Researcher: The target is the proteinase inhibitor I42 chagasin domain-containing protein from Hyphomicrobiales: MALALAAPVARAQQAMRLAPGESRVLTFAENPSTGYTWAIDKAASQGLDIVAIEDLGHSRGADMPGAPGTRRWSLRALKPGHAEILFANRRPWERTPIETRRVVVDVAQ

The starting nanobody, numbered sequentially, is: QVQLQESGGGLEQPGGSLRLSCATSGVLSGLKEVGWYRQAPGKQRELVATFIGEVNINYADFVEGRFTISRDNAKNTVYLQMNGLRPEDTAVYYCHALRRTGDPFVSDLYWGQGTQVTVSS

Co-folded model of the target and the binder:
């Protein structure tokens, strides 16, 4: 028996709501000097056809020594639907990420 | 909604200069970020230079001191002075702006239409 929650808790996992054509940037903290980088886990994601996702790469933080960097992703809504995108922060040669982020997207009619 | 309009692109020789402008329809000082990305044919769009807030600036490593971003808040305009141009700088240059949404991990994203910079080989 699959125990399914009919809906996630809205406050903790609120869907990003977009109209077709709208874009957002997602910004995640990243320190690639340790080998850990963000990537999309396509196998654990769903509905990817309703969005265009562009990896905008790593950017250094503020122009200060020791400031953390970020990885950025643009997300553009293509068509109505529901997507769940799993981002994982891992070393590419290791299976287990140190961190994951699930992004829920609803694109309106 | 923020509208962005680039201008100033063109054809240059290696070692030449161009100045790009980006006029914004919104108040420039209220944006989370405003700056420049570029995209060469067949490549991913990449950061060139951006203001983070009003005074902090982030340059991509490939800039190597050749480009300078600046702004005029009274005109709601951001500039990219490009010196020492190289053929690998050939790309469409896009102005981008981020507006805060209340979620620190998510920003509203706006692009201009792009302006072509071509540096002859």
């Amino acid at each position: 028996m699959a125990l399914a929650l009919a809906a996630p808790v809205a406050r903790a996992q609120q869907a990003m709501r977009l109209a077709p054509g709208e874009s957002r940037v997602l910004t995640f903290a990243e320190n690639p000097s340790t080998g850990y980088t963000w990537a999309i886990d396509k196998a654990a994601s769903q509905g990817l056809d309703i969005v265009a996702i562009e990896d905008l790469g790593h950017s250094r933080g503020a122009d200060m020594p020791g400031a953390p960097g970020t990885r950025r992703w643009s997300l553009r809504a293509l068509k109505p639907g529901h997507a769940e995108i799993l981002f994982a922060n891992r070393r590419p040669w290791e299976r287990t990420p140190i961190e994951t982020r699930r992004v829920v997207v609803d694109v309106a009619q | 909604q923020v509208q962005l309009q680039e201008s100033g692109g063109g054809l240059e020789q290696p070692g030449g200069s161009l100045r790009l402008s980006c006029a914004t329809s919104g108040v420039l000082s209220g944006l989370k970020e405003v700056g420049w990305y570029r995209q060469a044919p067949g490549k991913q769009r990449e950061l060139v230079a951006t203001f983070i807030g009003e005074v902090n600036i982030n340059y991509a490593d490939f800039v190597e001191g050749r480009f300078t971003i600046s702004r005029d808040n009274a005109k709601n305009t951001v500039y990219l002075q490009m010196n020492g141009l190289r053929p690998e700088d050939t790309a469409v240059y896009y102005c981008h702006a981020l507006r805060r949404t209340g979620d620190p991990f998510v920003s509203d994203l706006y692009w201009g239409q792009g302006t072509q910079v071509t540096v002859s080989s």

Modeller: All structures and outcomes here are computed predictions, untested by experiment.

Researcher: The first candidate combines p.Asn58Gln and p.Ser107Val in the nanobody. Asn58, in CDR2, hydrogen-bonds to the backbone of target Arg60, while Ser107, in CDR3, pairs backbone to backbone with target Val25. What happens?

Modeller: Predicted binding is much weaker than for the starting design, which remains the incumbent. No reliable bound arrangement emerges, so neither swap can be singled out.

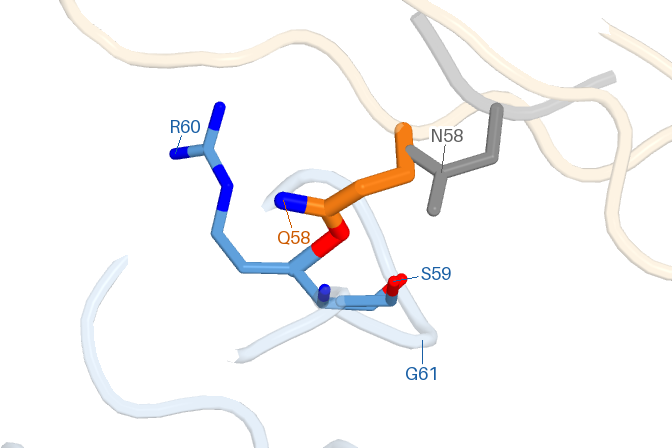
The p.Asn58Gln swap near target Ser59, Arg60 and Gly61, with the old side chain gray, the new one orange and target residues blue. These views use one predicted model apiece and draw its polar contacts as dashes; the text goes by what most predictions agree on, which may be fewer bonds.

Researcher: What about p.Phe105Tyr with p.Ser107Val? CDR3's Phe105 shares a backbone hydrogen bond with target Thr27 and rests against target Arg101.

Modeller: That is a large predicted loss, again without a dependable placement. Both candidates contain Val107, which makes it a suspect, though it never appears alone.

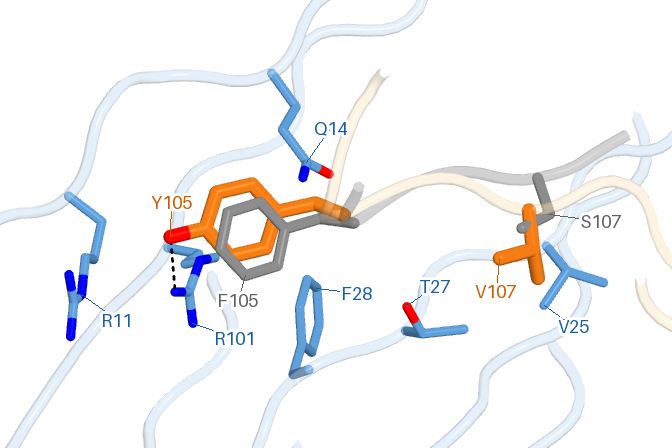
The p.Phe105Tyr and p.Ser107Val swaps near target Val25, Thr27 and Arg101.

Researcher: And p.Asn58Asp alone, at the residue that bonds to target Arg60's backbone?

Modeller: Predicted binding is essentially unchanged, so the incumbent stays. Asp58 keeps that bond, lies against Arg60 in a salt bridge and hydrogen-bonds to target Ser59. Nanobody Ile52 and Tyr59 also gain contacts with this loop. The cost of stripping water from a charge may offset these additions.

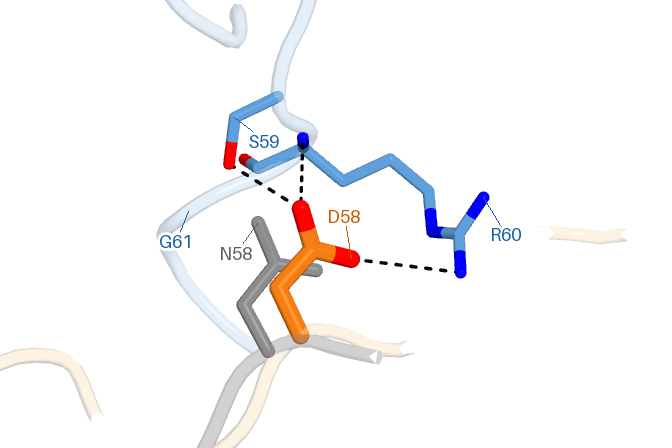
The p.Asn58Asp swap beside target Ser59, Arg60 and Gly61.

Researcher: Take p.Val106Trp with p.Asp108Val, both in CDR3. Val106 nestles against target Met16, Arg24 and Leu26, and Asp108 leans on Arg24 and forms a salt bridge with it.

Modeller: The pair is predicted to weaken binding. Trp106 keeps Met16 and Leu26 but loses Arg24, which Val108 touches without a salt bridge. Tryptophan may be too bulky here, but the two effects can't be separated.

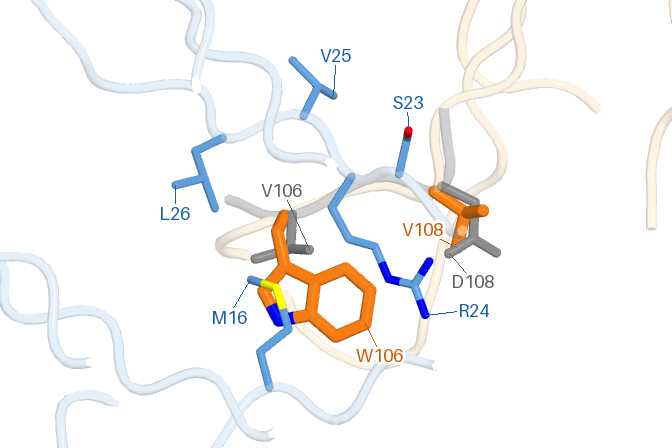
The p.Val106Trp and p.Asp108Val swaps by target Met16, Arg24 and Leu26.

Researcher: How does p.Ile57Leu fare? Ile57, in CDR2, makes no consistent contact with the target.

Modeller: It is expected to bind about as well as the incumbent and isn't kept. Leu57 doesn't engage the target either, so this conservative change probably leaves the interface undisturbed.

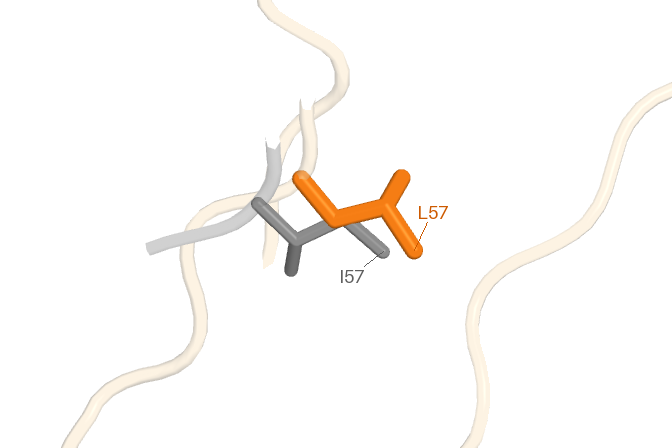
The p.Ile57Leu swap, with no target residue near enough to draw.

Researcher: Suppose we pair p.Phe105Met with p.Val106Met, replacing the ring against target Arg101 and the valine against Met16, Arg24 and Leu26.

Modeller: That candidate is predicted to bind far more weakly. Met105 retains the Thr27 and Arg101 contacts, while Met106 loses Arg24. Flexible methionines may fit less snugly than a rigid ring and a compact branch, though either swap could be responsible.

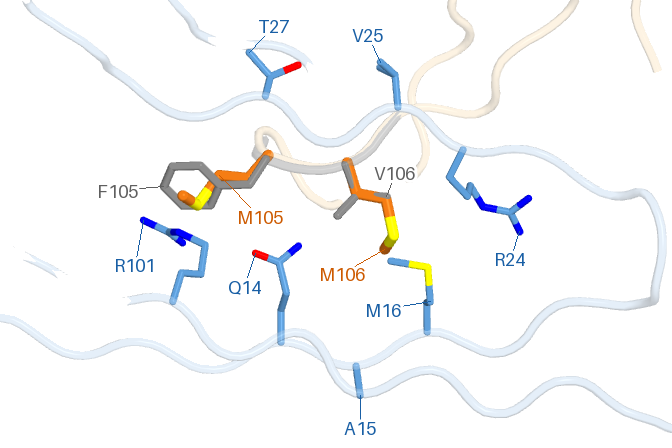
The p.Phe105Met and p.Val106Met swaps near target Met16, Arg24, Thr27 and Arg101.

Researcher: What of p.Phe105Ile with p.Ser107Tyr, at the residues whose backbones bond to target Thr27 and Val25?

Modeller: Predicted binding is far weaker, and the nanobody finds no convincing position on the target. The original bonds suggest that CDR3 runs alongside a target strand, as in a beta sheet, and either swap might upset that pairing.

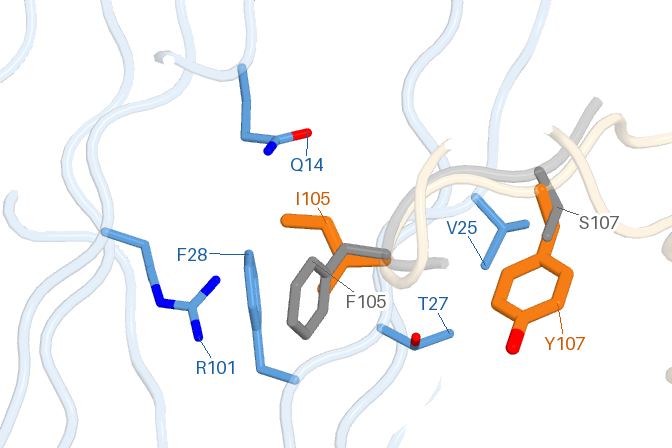
The p.Phe105Ile and p.Ser107Tyr swaps near target Val25, Thr27 and Arg101.

Researcher: Consider p.Asp108Ala, at the aspartate that forms a salt bridge with target Arg24.

Modeller: It is predicted to bind more tightly and becomes the incumbent. Ala108 still touches Arg24, although the salt bridge is gone, as is nanobody Asn58's bond to target Arg60. The contacts don't explain the gain. Possibly the salt bridge was worth little, and alanine suits the paired strand better than aspartate.

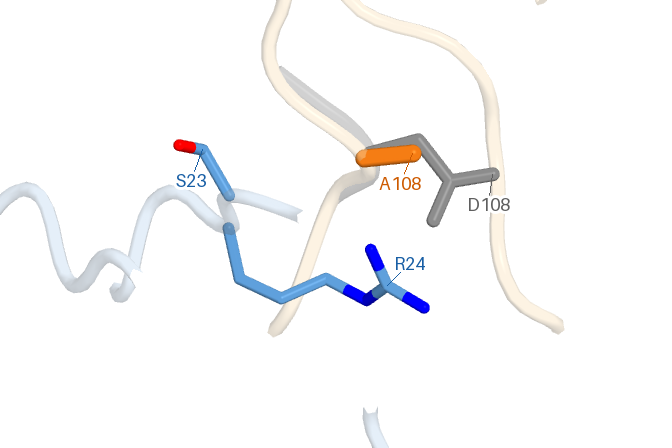
The p.Asp108Ala swap beside target Ser23 and Arg24.

Researcher: On that background, what does p.Thr101Tyr do? Nanobody Thr101, in CDR3, only grazes target Arg24.

Modeller: It is expected to be a much weaker binder, with no trustworthy bound structure. The large ring might crowd the interface or reshape CDR3, but there are no contacts to confirm that.

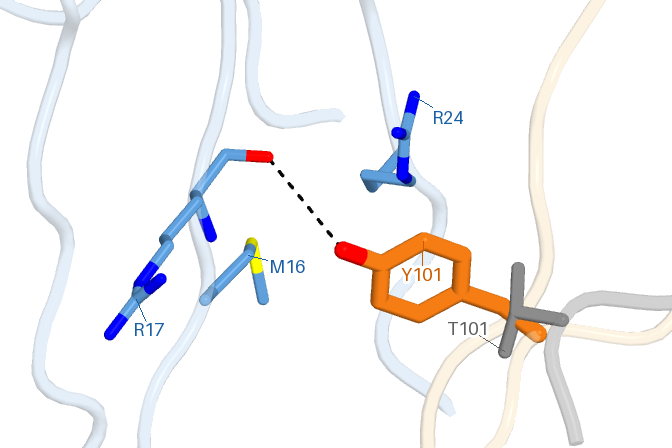
The p.Thr101Tyr swap near target Met16, Arg17 and Arg24.

Researcher: And p.Ile52Asp? Ile52, in CDR2, just brushes target Ala62.

Modeller: This is a predicted gain, so Asp52 joins Ala108 in the incumbent. It makes no lasting contact with the target, leaving the cause unclear. Replacing a little-used hydrophobic side chain with a polar one may help indirectly.

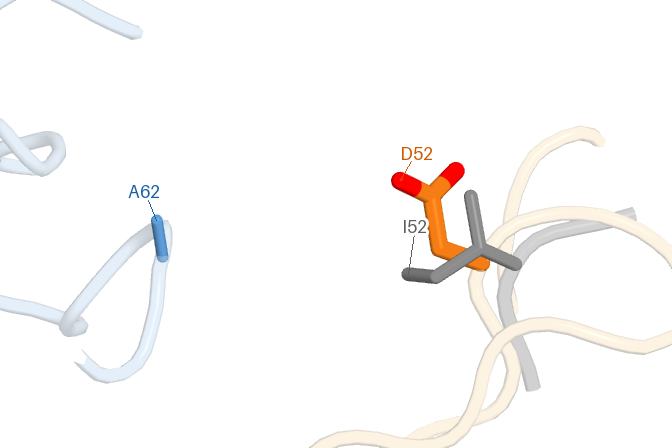
The p.Ile52Asp swap near target Ala62.

Researcher: What about p.Leu109Asn? CDR3's Leu109 has a backbone bond to target Ser23 and lies against Ser23, Arg24, Val25 and Ser74.

Modeller: Predicted binding is much weaker. Asn109 keeps the backbone bond, still touches Ser23 through Val25, and adds hydrogen bonds to Ser23 and Ser74. Those bonds probably just replace ones to water, and so don't make up for leucine's hydrophobic burial.

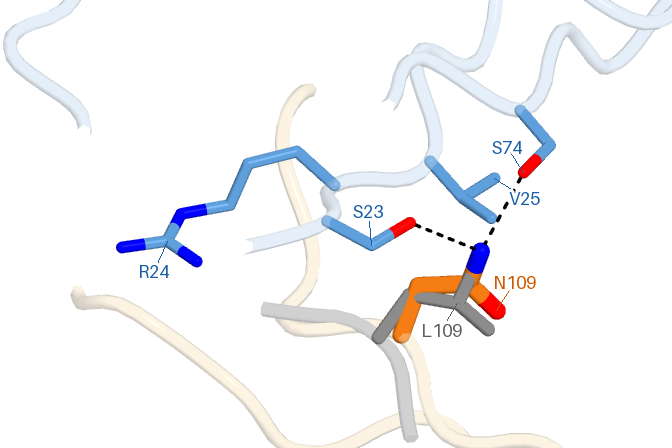
The p.Leu109Asn swap among target Ser23, Arg24, Val25 and Ser74.

Researcher: How about p.Ala108Tyr, where the alanine rests on target Arg24?

Modeller: The swap is predicted to weaken binding. Tyr108 also contacts Arg24, and nanobody Asn58 regains its bond to target Arg60, but neighbouring Leu109 loses its backbone bond to target Ser23. The ring may disturb that end of the strand pairing.

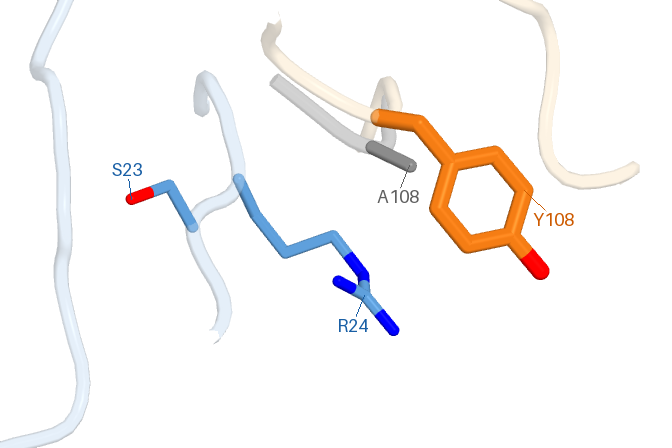
The p.Ala108Tyr swap beside target Ser23 and Arg24.

Researcher: What does p.Ser107Arg do by itself, at the serine paired with target Val25?

Modeller: It brings a large predicted loss, even though the backbone bond survives. Every candidate with valine, tyrosine or arginine here fares badly, which suggests a need for a small side chain, although only arginine is seen in isolation.

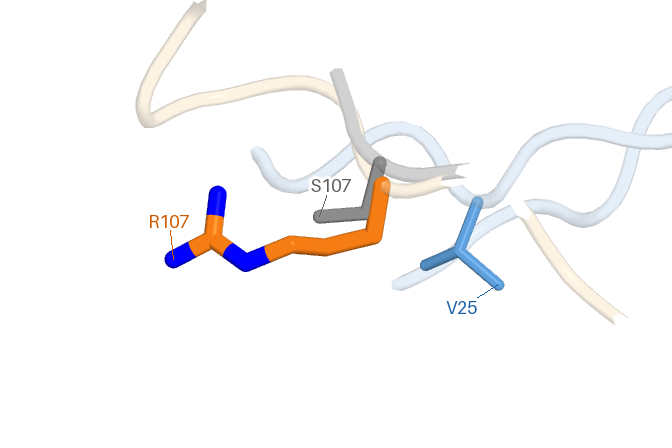
The p.Ser107Arg swap opposite target Val25.

Researcher: Take p.Phe105Asp together with p.Ala108Tyr. In the incumbent, Phe105 bonds to target Thr27's backbone and Ala108 touches target Arg24.

Modeller: This candidate is expected to be a weaker binder. Asp105 keeps the backbone bond and forms a salt bridge with target Arg101, while Tyr108 stays against Arg24. Tyr108 alone is already a predicted loss, so Asp105 can't be blamed, but it doesn't rescue the design.

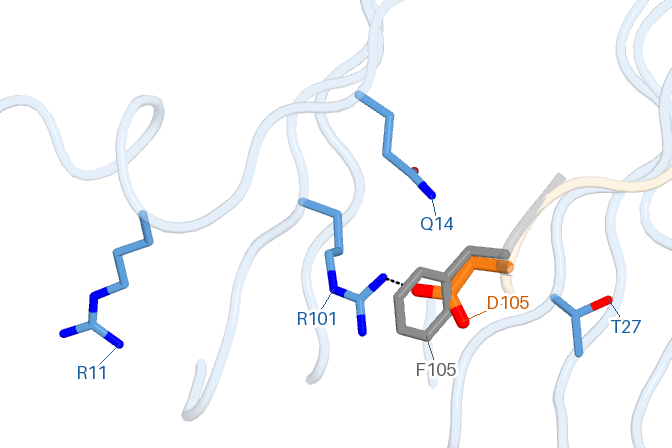
The p.Phe105Asp swap near target Arg11, Gln14, Thr27 and Arg101.

Researcher: And p.Val106Glu, at the valine that sits against target Met16, Arg24 and Leu26?

Modeller: It is predicted to bind more weakly. Glu106 keeps those neighbours and adds a salt bridge to Arg24. Placing a charge against methionine and leucine likely costs more than the bridge returns.

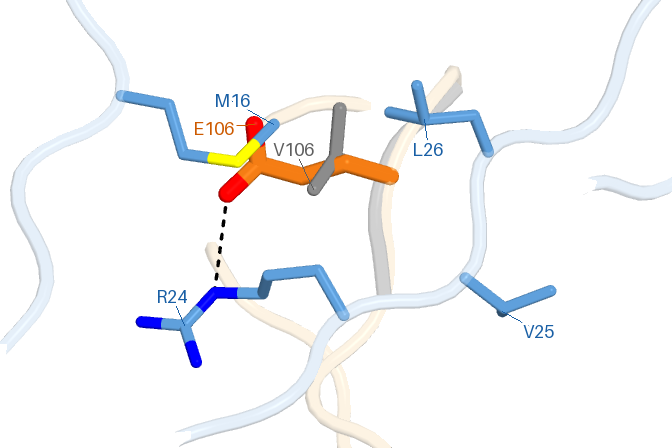
The p.Val106Glu swap among target Met16, Arg24 and Leu26.

Researcher: What about p.Asn58Glu with p.Leu98Phe? Asn58 has no stable target contact in the incumbent, and CDR3's Leu98 touches target Val25.

Modeller: Predicted binding is stronger, and both swaps are kept. Glu58 lies along target Ser59, Arg60 and Gly61, hydrogen-bonding to Ser59 and to the backbone of the other two. Phe98 keeps Val25 and also reaches target Arg72. Glutamate's reach and the ring's broader surface could each help, but neither is isolated.

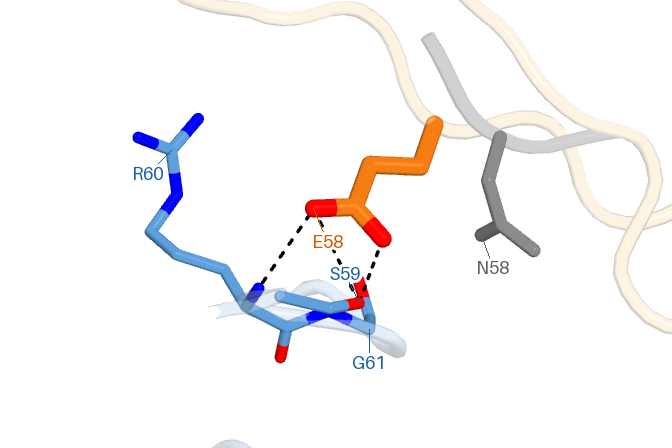
The p.Asn58Glu swap beside target Ser59, Arg60 and Gly61.

Researcher: Which design is best overall?

Modeller: That one, carrying p.Ile52Asp, p.Asn58Glu, p.Leu98Phe and p.Asp108Ala. It is predicted to bind much more tightly than the start, with a confidently modelled interface. Its sequence is: QVQLQESGGGLEQPGGSLRLSCATSGVLSGLKEVGWYRQAPGKQRELVATFDGEVNIEYADFVEGRFTISRDNAKNTVYLQMNGLRPEDTAVYYCHAFRRTGDPFVSALYWGQGTQVTVSS

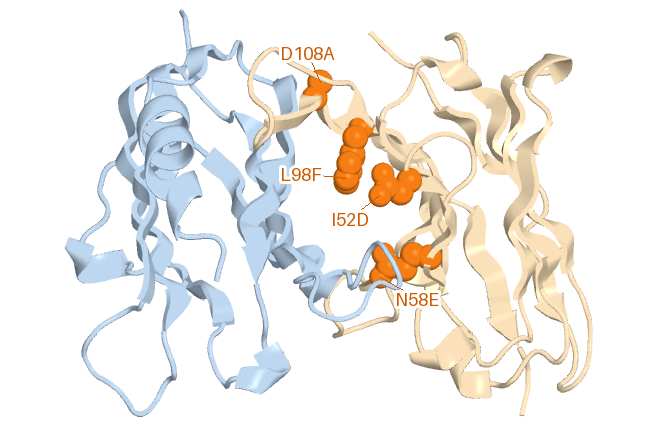
The final complex, with the target pale blue, the nanobody pale orange and side chains that differ from the start as orange spheres.

Researcher: So what does this target want from a binder?

Modeller: The predictions favor a CDR3 that pairs with the target's strand, with nanobody residues 105, 107 and 109 bonding to the backbones of Thr27, Val25 and Ser23. Along that stretch they favor compact, hydrophobic valine at 106, small serine at 107, alanine at 108 and hydrophobic leucine at 109. Phenylalanine at 105, against target Arg101, is the cautious choice, since its replacements appear only in combinations.

Around that core, nanobody Glu33 and Arg45 form salt bridges with target Arg72 and Glu54, and nanobody Asp61 with target Arg60. Nanobody Tyr37 and Trp111 cover target Leu56. These positions are never varied, so their importance is inferred. The predictions also favor aspartate over isoleucine at 52, and the combination of glutamate at 58, against the target's Arg60 loop, with an aromatic ring at 98.

They disfavor bulky side chains at nanobody positions 101, 107 and 108, and polar replacements for Val106 or Leu109, even when those add a salt bridge or hydrogen bonds.